# Mutations in a minibinder against acylphosphatase

The target is acylphosphatase from Bacteroidota.

Target sequence: MVCYQIRVVGKVQGVFYRASTKTVADELGVKGWVKNELDGSVLIEAEGTKDKLIDLMAWCKKGPLHAKVDSIERTEVDLKHHNVFLIRH

Starting binder sequence: GRPPLTRIYDVKEGILYDRYGNVVARVNWREMIDELERIFKGSKRLVVLIEKGDDEIIERKVTRDELRRVLESFSESKTRYVMVRELN

Predicted complex (target, then binder):
Amino acid sequence: MVCYQIRVVGKVQGVFYRASTKTVADELGVKGWVKNELDGSVLIEAEGTKDKLIDLMAWCKKGPLHAKVDSIERTEVDLKHHNVFLIRH
Amino acid sequence: GRPPLTRIYDVKEGILYDRYGNVVARVNWREMIDELERIFKGSKRLVVLIEKGDDEIIERKVTRDELRRVLESFSESKTRYVMVRELN
């Protein structure tokens, strides 16, 4: 079990990125949250097995159809023991 | 397990997509509701996710029988995206 914070930069707000991320995370069994940041980025905290987080990040690099992802930045953080995956405001 | 059945409607384009981004149909709002009701005919429990024009996201867990009523409760003019997926 590991926990990553993933910062997604690009045209990623207003393109259904948060809801799509939750859908993928739920399918993978990944827990945590996703939110829009004031600077236009999307921030994700994702907790799960490393192979599941690798799968999530592969999806994050592409995003939903209308997203244009310029980069992602991953930082490993302490485990938080998330029980669900939420969309935060 | 198999991935849950998922459909995503882009209100601006009038395009319904599958989970992989393939075009399923080109439909207006009312036709989208009819298509989703048909597509999810065999499902039991569903999640409806709505992204509104002000970036608010509304999540509703519904039974299949509630799907049309719930979709009809949202305003096309204030909605950017609609997603319906099978729960579990």
């Amino acid at each position: 079990m590991v926990c990553y914070q993933i910062r997604v930069v690009g045209k990623v707000q207003g393109v259904f990125y948060r809801a799509s991320t939750k859908t993928v995370a739920d399918e993978l069994g990944v827990k945590g949250w996703v939110k829009n940041e004031l600077d236009g980025s999307v921030l994700i905290e994702a907790e799960g097995t490393k192979d599941k987080l690798i799968d999530l990040m592969a999806w994050c690099k592409k995003g939903p159809l209308h997203a244009k992802v310029d980069s992602i930045e991953r930082t490993e953080v302490d485990l938080k023991h998330h029980n669900v995956f939420l969309i935060r405001h | 397990g198999r991935p849950p059945l998922t459909r995503i409607y882009d209100v601006k384009e009038g395009i319904l997509y599958d989970r992989y981004g393939n075009v399923v149909a080109r439909v207006n709002w009312r036709e989208m509701i009819d298509e989703l009701e048909r597509i999810f005919k065999g499902s039991k429990r569903l999640v409806v996710l709505i992204e509104k024009g002000d970036d608010e996201i509304i999540e509703r867990k519904v039974t299949r029988d509630e799907l049309r009523r719930v979709l009809e409760s949202f305003s096309e003019s204030k909605t950017r995206y609609v997603m319906v997926r099978e729960l579990n």

All structures and effects on binding described here are computed predictions, not laboratory measurements.

1. What does L49→F, in the binder's fourth strand, do to the starting design? It is expected to help, and the variant becomes the baseline on which the next trial builds. Leucine only grazes the target's F16, A19, T23 and I87, whereas phenylalanine rests against F16, A19, K22 and I87. Binder M83 also gains contact with target A19. The larger ring probably fills a mostly nonpolar space that leucine leaves partly empty.

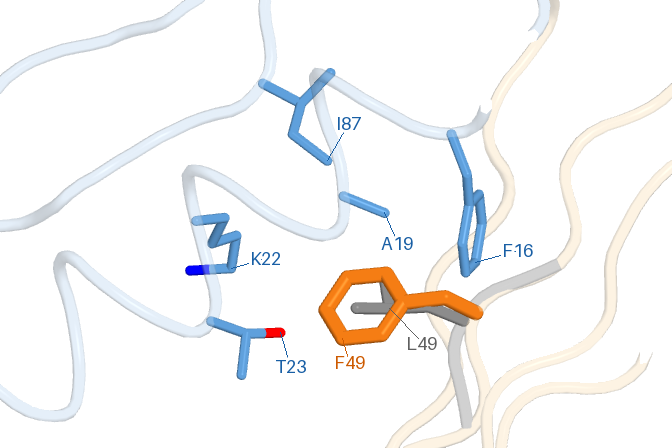
Binder mutation L49→F, with the old side chain in gray, the new one in orange, and target residues F16, A19, K22, T23 and I87 in blue. Each close-up shows one of several predicted models, with close polar atoms joined by dashes; a bond that most other predictions lack is treated as absent in the text.

2. How does R85→M, in the binder's sixth strand, compare with the baseline? This mutation is expected to hurt badly, so R85 stays. The arginine lies against target T23, hydrogen-bonds to it and forms a salt bridge with target D26. With methionine, no reliable bound arrangement is predicted. Methionine is also long and flexible, which suggests that the missing ingredient is arginine's charged, hydrogen-bonding tip.

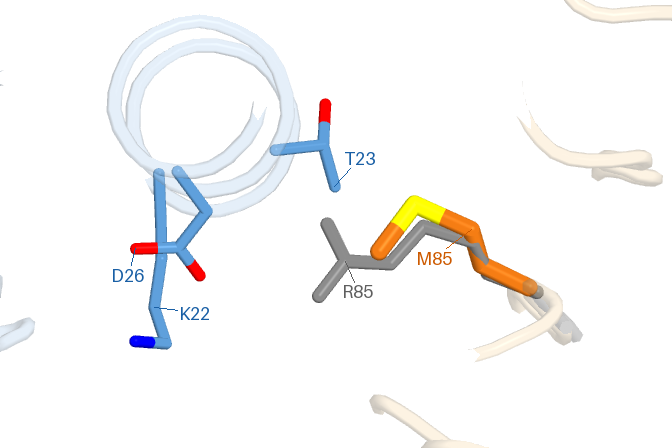
Binder mutation R85→M with target residues K22, T23 and D26.

3. What follows from D10→N in the binder's first strand? The swap is expected to help and is carried forward. Aspartate hydrogen-bonds to H66 in a target loop, and asparagine keeps that bond while also settling against the histidine. Binder E13 and Y17 gain close contact with H66 too. Since the old and new side chains are nearly the same size, removing the negative charge may be what lets this region fit more snugly.

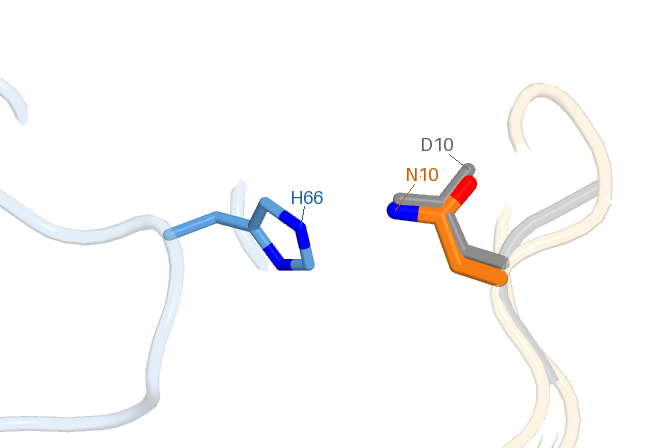
Binder mutation D10→N with target residue H66.

4. What happens with Y81→P in the binder's sixth strand? It is expected to hurt severely, and the baseline stands. Tyrosine sits against V15 and F16 in a target loop, while the proline variant cannot be placed on the target with confidence. Proline removes the aromatic ring and also lacks the backbone NH that strands use to pair, so lost contact, a distorted strand or both could be responsible.

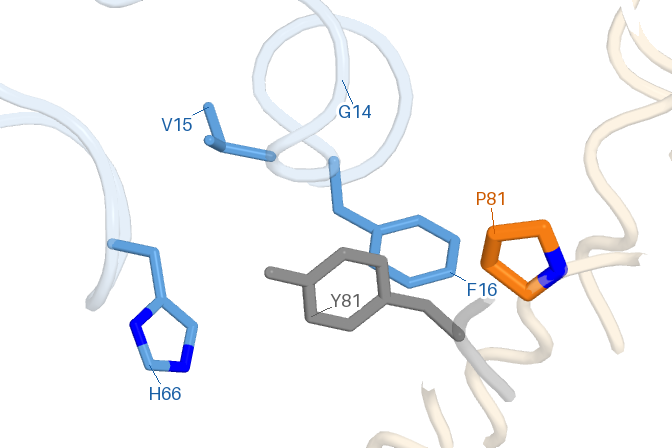
Binder mutation Y81→P with target residues G14, V15, F16 and H66.

5. How does the design respond to T6→I in its first strand? Isoleucine is expected to help greatly and joins the baseline. Threonine has no consistent contact with the target, and isoleucine only brushes the target's T23 and E27. Elsewhere, binder E59 regains the salt bridge to target K22 seen in the starting design. These changes hardly explain so large a gain. One possibility is that isoleucine, nonpolar and well suited to strands, steadies the sheet facing the target helix.

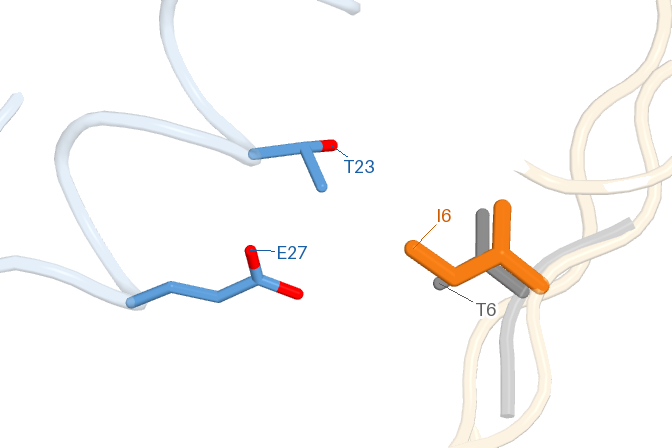
Binder mutation T6→I with target residues T23 and E27.

6. What is the effect of P3→R, in the loop near the binder's N-terminus? It is expected to make little difference and is not adopted. Proline makes no lasting contact, while arginine forms a salt bridge with target E27. An ion pair near a chain end may gain only about as much as it costs in lost hydration and mobility, and E27 already has a partner in binder R19.

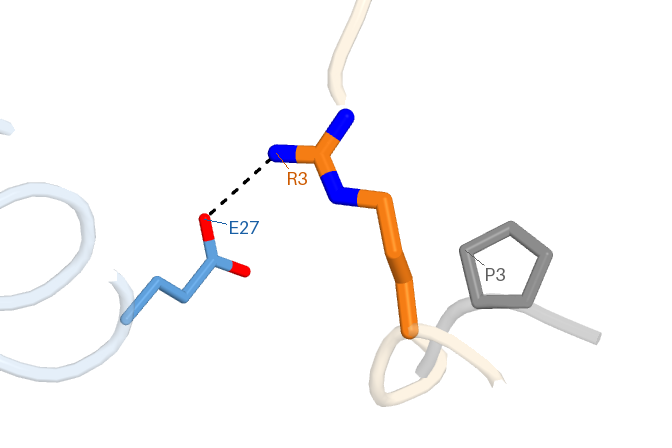
Binder mutation P3→R with target residue E27.

7. What comes of pairing G53→E, in a binder loop, with I57→V, in the fifth strand? Together they are expected to help, and both enter the baseline. Position 53 has no steady hold on the target before or after. At position 57, the shorter valine gives up contact with target R18 but still touches target I87 and keeps the backbone hydrogen bond to target H89. Binder E51 meanwhile gains a salt bridge with R18. Valine may leave R18 room to turn toward E51, or glutamate may alter the loop's shape and charge, but neither mutation is tested alone.

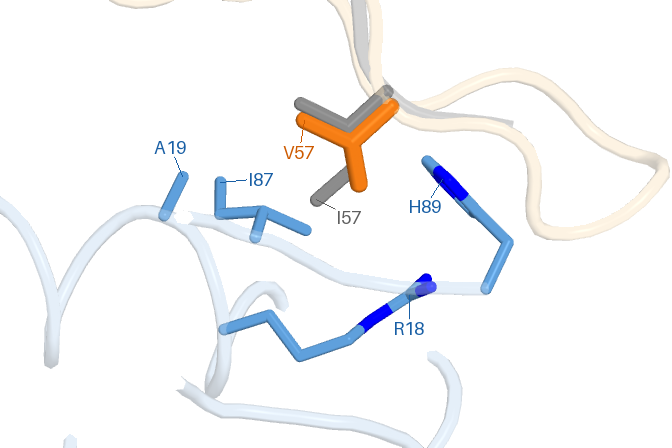
Binder mutation I57→V with target residues R18, A19, I87 and H89.

8. Where does E51→L, in the binder's fourth strand, leave the design? The mutation is expected to hurt, so glutamate remains. E51 lies against target F16, hydrogen-bonds to its backbone and pairs with target R18. Leucine touches the target's G14 and F16 but can make neither polar interaction, and the backbone bond from binder V57 to target H89 also disappears. Binder D55 picks up a salt bridge with R18, and binder Y81 touches and hydrogen-bonds to target H66, apparently without making up the loss.

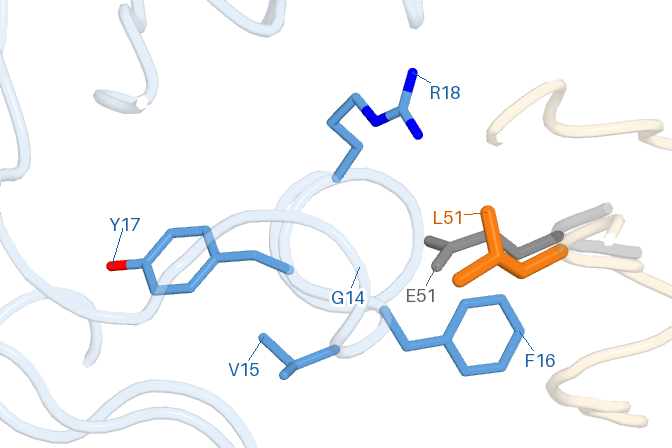
Binder mutation E51→L with target residues G14, V15, F16, Y17 and R18.

9. What about V57→K in the binder's fifth strand? Lysine is expected to hurt a great deal and is discarded. Valine rests on target I87 while its backbone bonds to target H89, and the lysine variant yields no trustworthy model of the complex. A long, positive side chain probably fits poorly beside nonpolar I87 and may be repelled by nearby target R18.

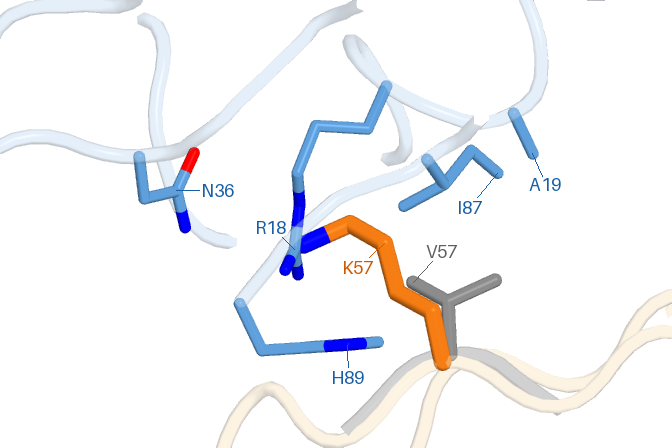
Binder mutation V57→K, overlaid on the baseline's pose, with target residues R18, A19, N36, I87 and H89.

10. How do V57→Y and R85→Y, in the binder's fifth and sixth strands, fare together? The pair is expected to hurt heavily, and neither is kept. In the baseline, V57 meets the target's I87 and H89, and R85 holds the target's T23 and D26. The variant's position on the target is uncertain. A ring may be too bulky at 57, and tyrosine cannot form the salt bridge at 85, but the trial does not separate these effects.

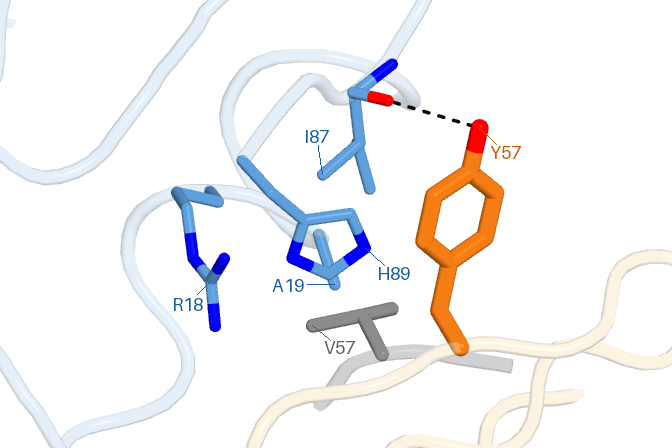
Binder mutation V57→Y with target residues R18, A19, I87 and H89.

11. What does R85→H do in the binder's sixth strand? It is expected to hurt, leaving the baseline as it is. Histidine only skims target T23, without arginine's hydrogen bond to it or the salt bridge to target D26. Arginine does sit close to the like-charged target K22, but its interactions seem to outweigh that cost. As with methionine, the likely lesson is that this position needs both reach and positive charge, and histidine is shorter and mostly neutral.

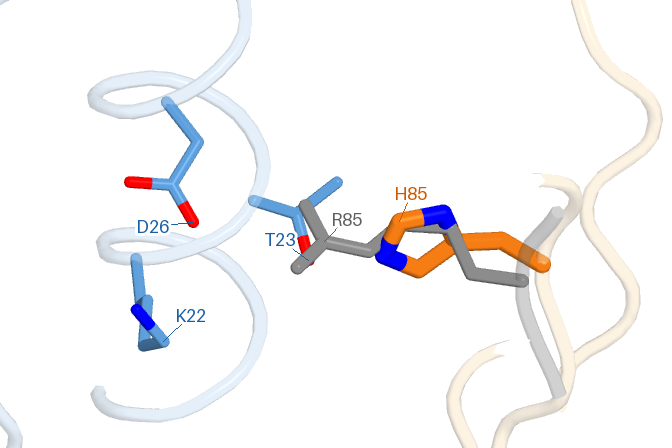
Binder mutation R85→H with target residues K22, T23 and D26.

12. What results from D55→L and E59→R, both in the binder's fifth strand? This combination is expected to hurt sharply and is dropped. D55 hydrogen-bonds through its backbone to target R18, and E59 lies along target K22 in a salt bridge. No dependable complex emerges for the variant. Reversing the charge beside K22 is a plausible cause, since leucine could in principle keep a backbone bond, although losing the acid near R18 may also matter.

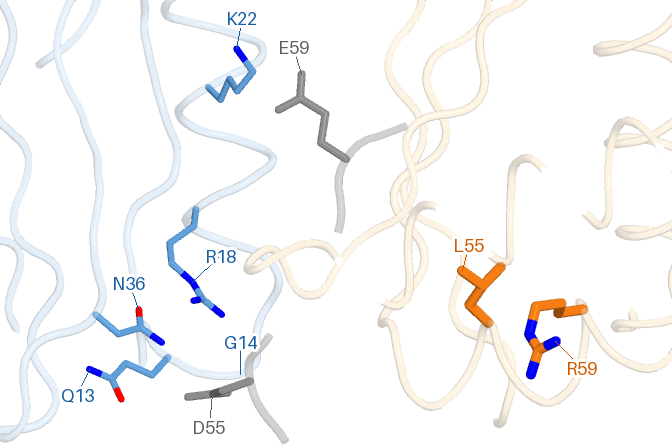
Binder mutations D55→L and E59→R, overlaid on the baseline's pose, with target residues Q13, G14, R18, K22 and N36.

13. How does R19→N, in a binder loop, affect binding? Asparagine is expected to hurt, and arginine is retained. R19 forms a salt bridge with target E27, whereas the shorter, neutral asparagine finds no stable partner on the target. Binder M83 also loses contact with target A19, and binder R85 is no longer close to target K22. The salt bridge may therefore help seat the target helix against the binder's sheet.

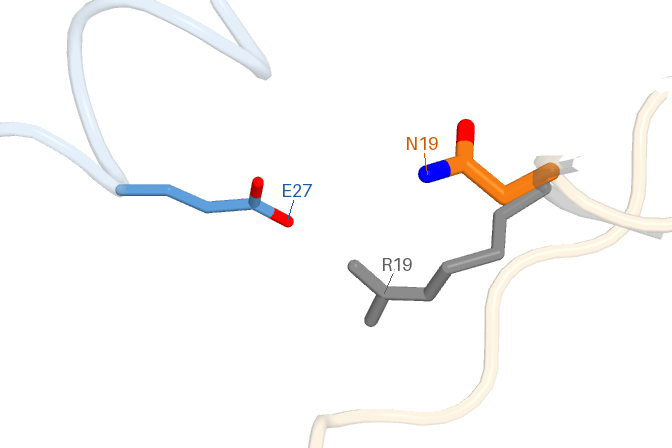
Binder mutation R19→N with target residue E27.

14. What is the outcome of Y17→F in the binder's second strand? Binding is expected to stay about the same, and the baseline keeps tyrosine. Either ring rests against the target's L65 and H66, which suggests that the hydroxyl contributes little. Binder Y81 gains contact and a hydrogen bond with H66, and binder R85 no longer lies near target K22, but these shifts bring no clear predicted benefit.

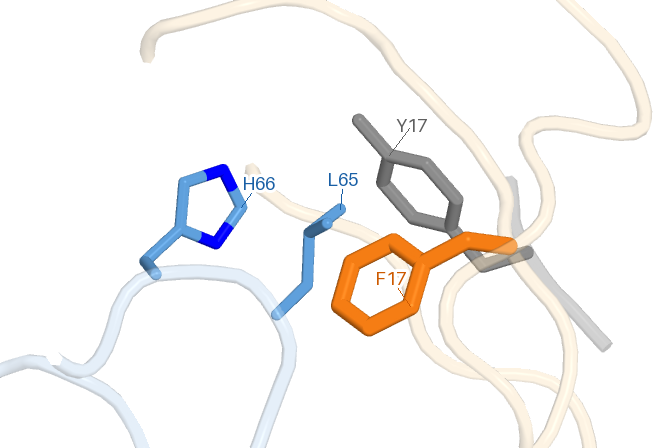
Binder mutation Y17→F with target residues L65 and H66.

15. What if the binder's loop mutation R19→K accompanies Y81→P in the sixth strand? The two are expected to hurt greatly, so both are set aside. Baseline R19 pairs with target E27 and Y81 covers the target's V15 and F16, but the variant has no convincing placement. Proline alone has a similarly large effect on the earlier baseline in trial 4, making it the likelier cause. Whether lysine, which keeps the positive charge, can stand in for R19 remains open.

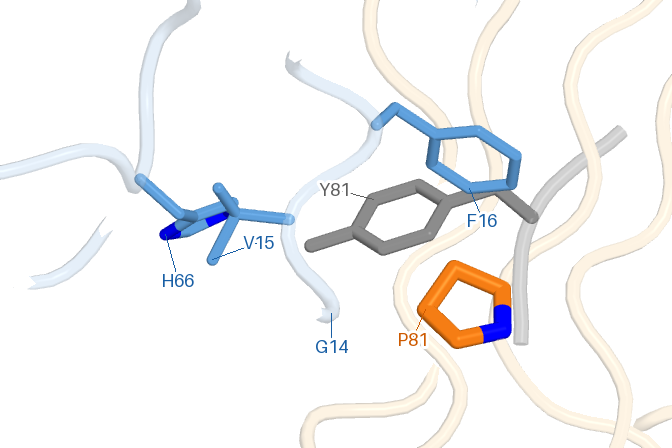
Binder mutation Y81→P with target residues G14, V15, F16 and H66.

16. How does E56→V, in the binder's fifth strand, turn out? It is expected neither to help nor to hurt appreciably, and E56 stays. Glutamate and valine both make only glancing contact with target H89. That such different side chains perform alike suggests this position contributes little to the interface, as would fit a strand residue pointing the opposite way from its neighbor V57.

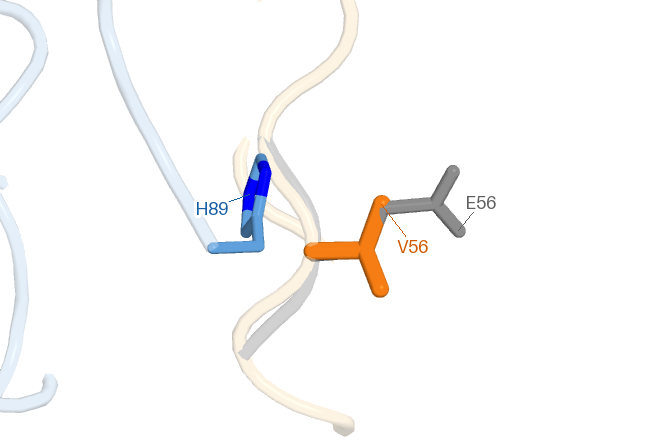
Binder mutation E56→V with target residue H89.

17. What does Y81→R bring to the binder's sixth strand? Arginine is expected to hurt severely and is not taken up. Tyrosine lies on the target's V15 and F16, while the prediction cannot settle on a bound position for the variant. Unlike proline, arginine is compatible with a strand, so the two results together point to a need for the aromatic ring against this nonpolar loop.

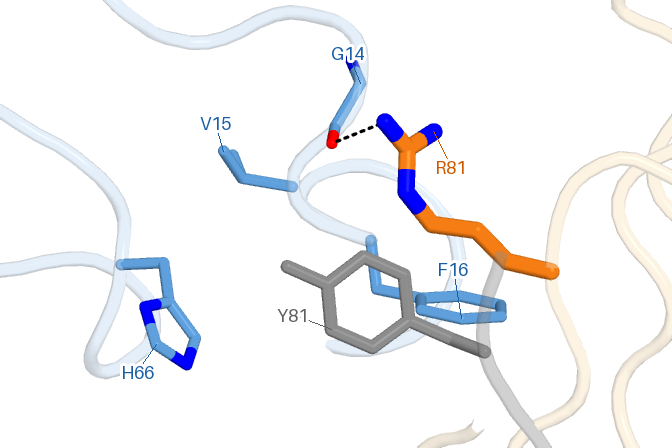
Binder mutation Y81→R with target residues G14, V15, F16 and H66.

The best design overall is the baseline reached in trial 7, carrying T6→I, D10→N, L49→F, G53→E and I57→V. Its interface is modelled with confidence, and it is predicted to bind far better than the starting design.

Final binder sequence: GRPPLIRIYNVKEGILYDRYGNVVARVNWREMIDELERIFKGSKRLVVFIEKEDDEVIERKVTRDELRRVLESFSESKTRYVMVRELN

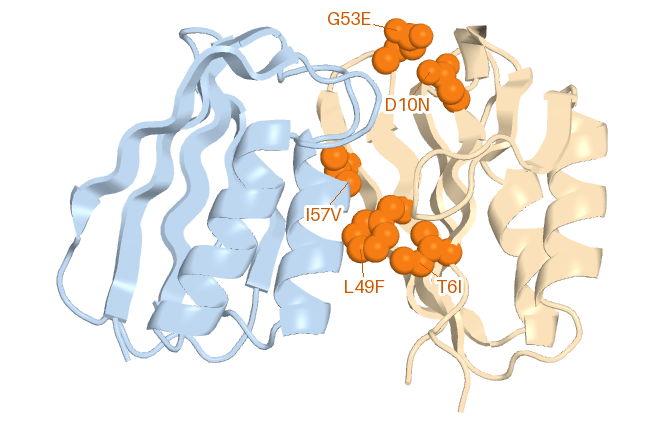
The whole final complex, with the target in pale blue, the binder in pale orange and the side chains that differ from the start as orange spheres.

Against this target, the predictions favor a sheet with a nonpolar center covering the target's V15, F16, A19 and I87. That means aromatic rings at binder positions 49 and 81 and a compact nonpolar residue at 57, alongside the untested I8 and M83. Isoleucine is strongly preferred to threonine at binder position 6, though its contacts do not show why. Near the target's L65 and H66, the binder does better with neutral asparagine than aspartate at 10, and about equally with tyrosine or phenylalanine at 17.

Around that center, the predictions favor charges that complement the target helix: binder E51 for target R18, binder R85 for target D26, binder R19 for target E27 and, less certainly, binder E59 for target K22. They disfavor the neutral replacements tried at binder positions 19, 51 and 85, proline or arginine at 81, and lysine at 57. Tyrosine at 57, leucine at 55 and arginine at 59 are suspect, but appear only in paired mutations. Changes at the fringe, such as an extra salt bridge from position 3 or valine at 56, are expected to offer little.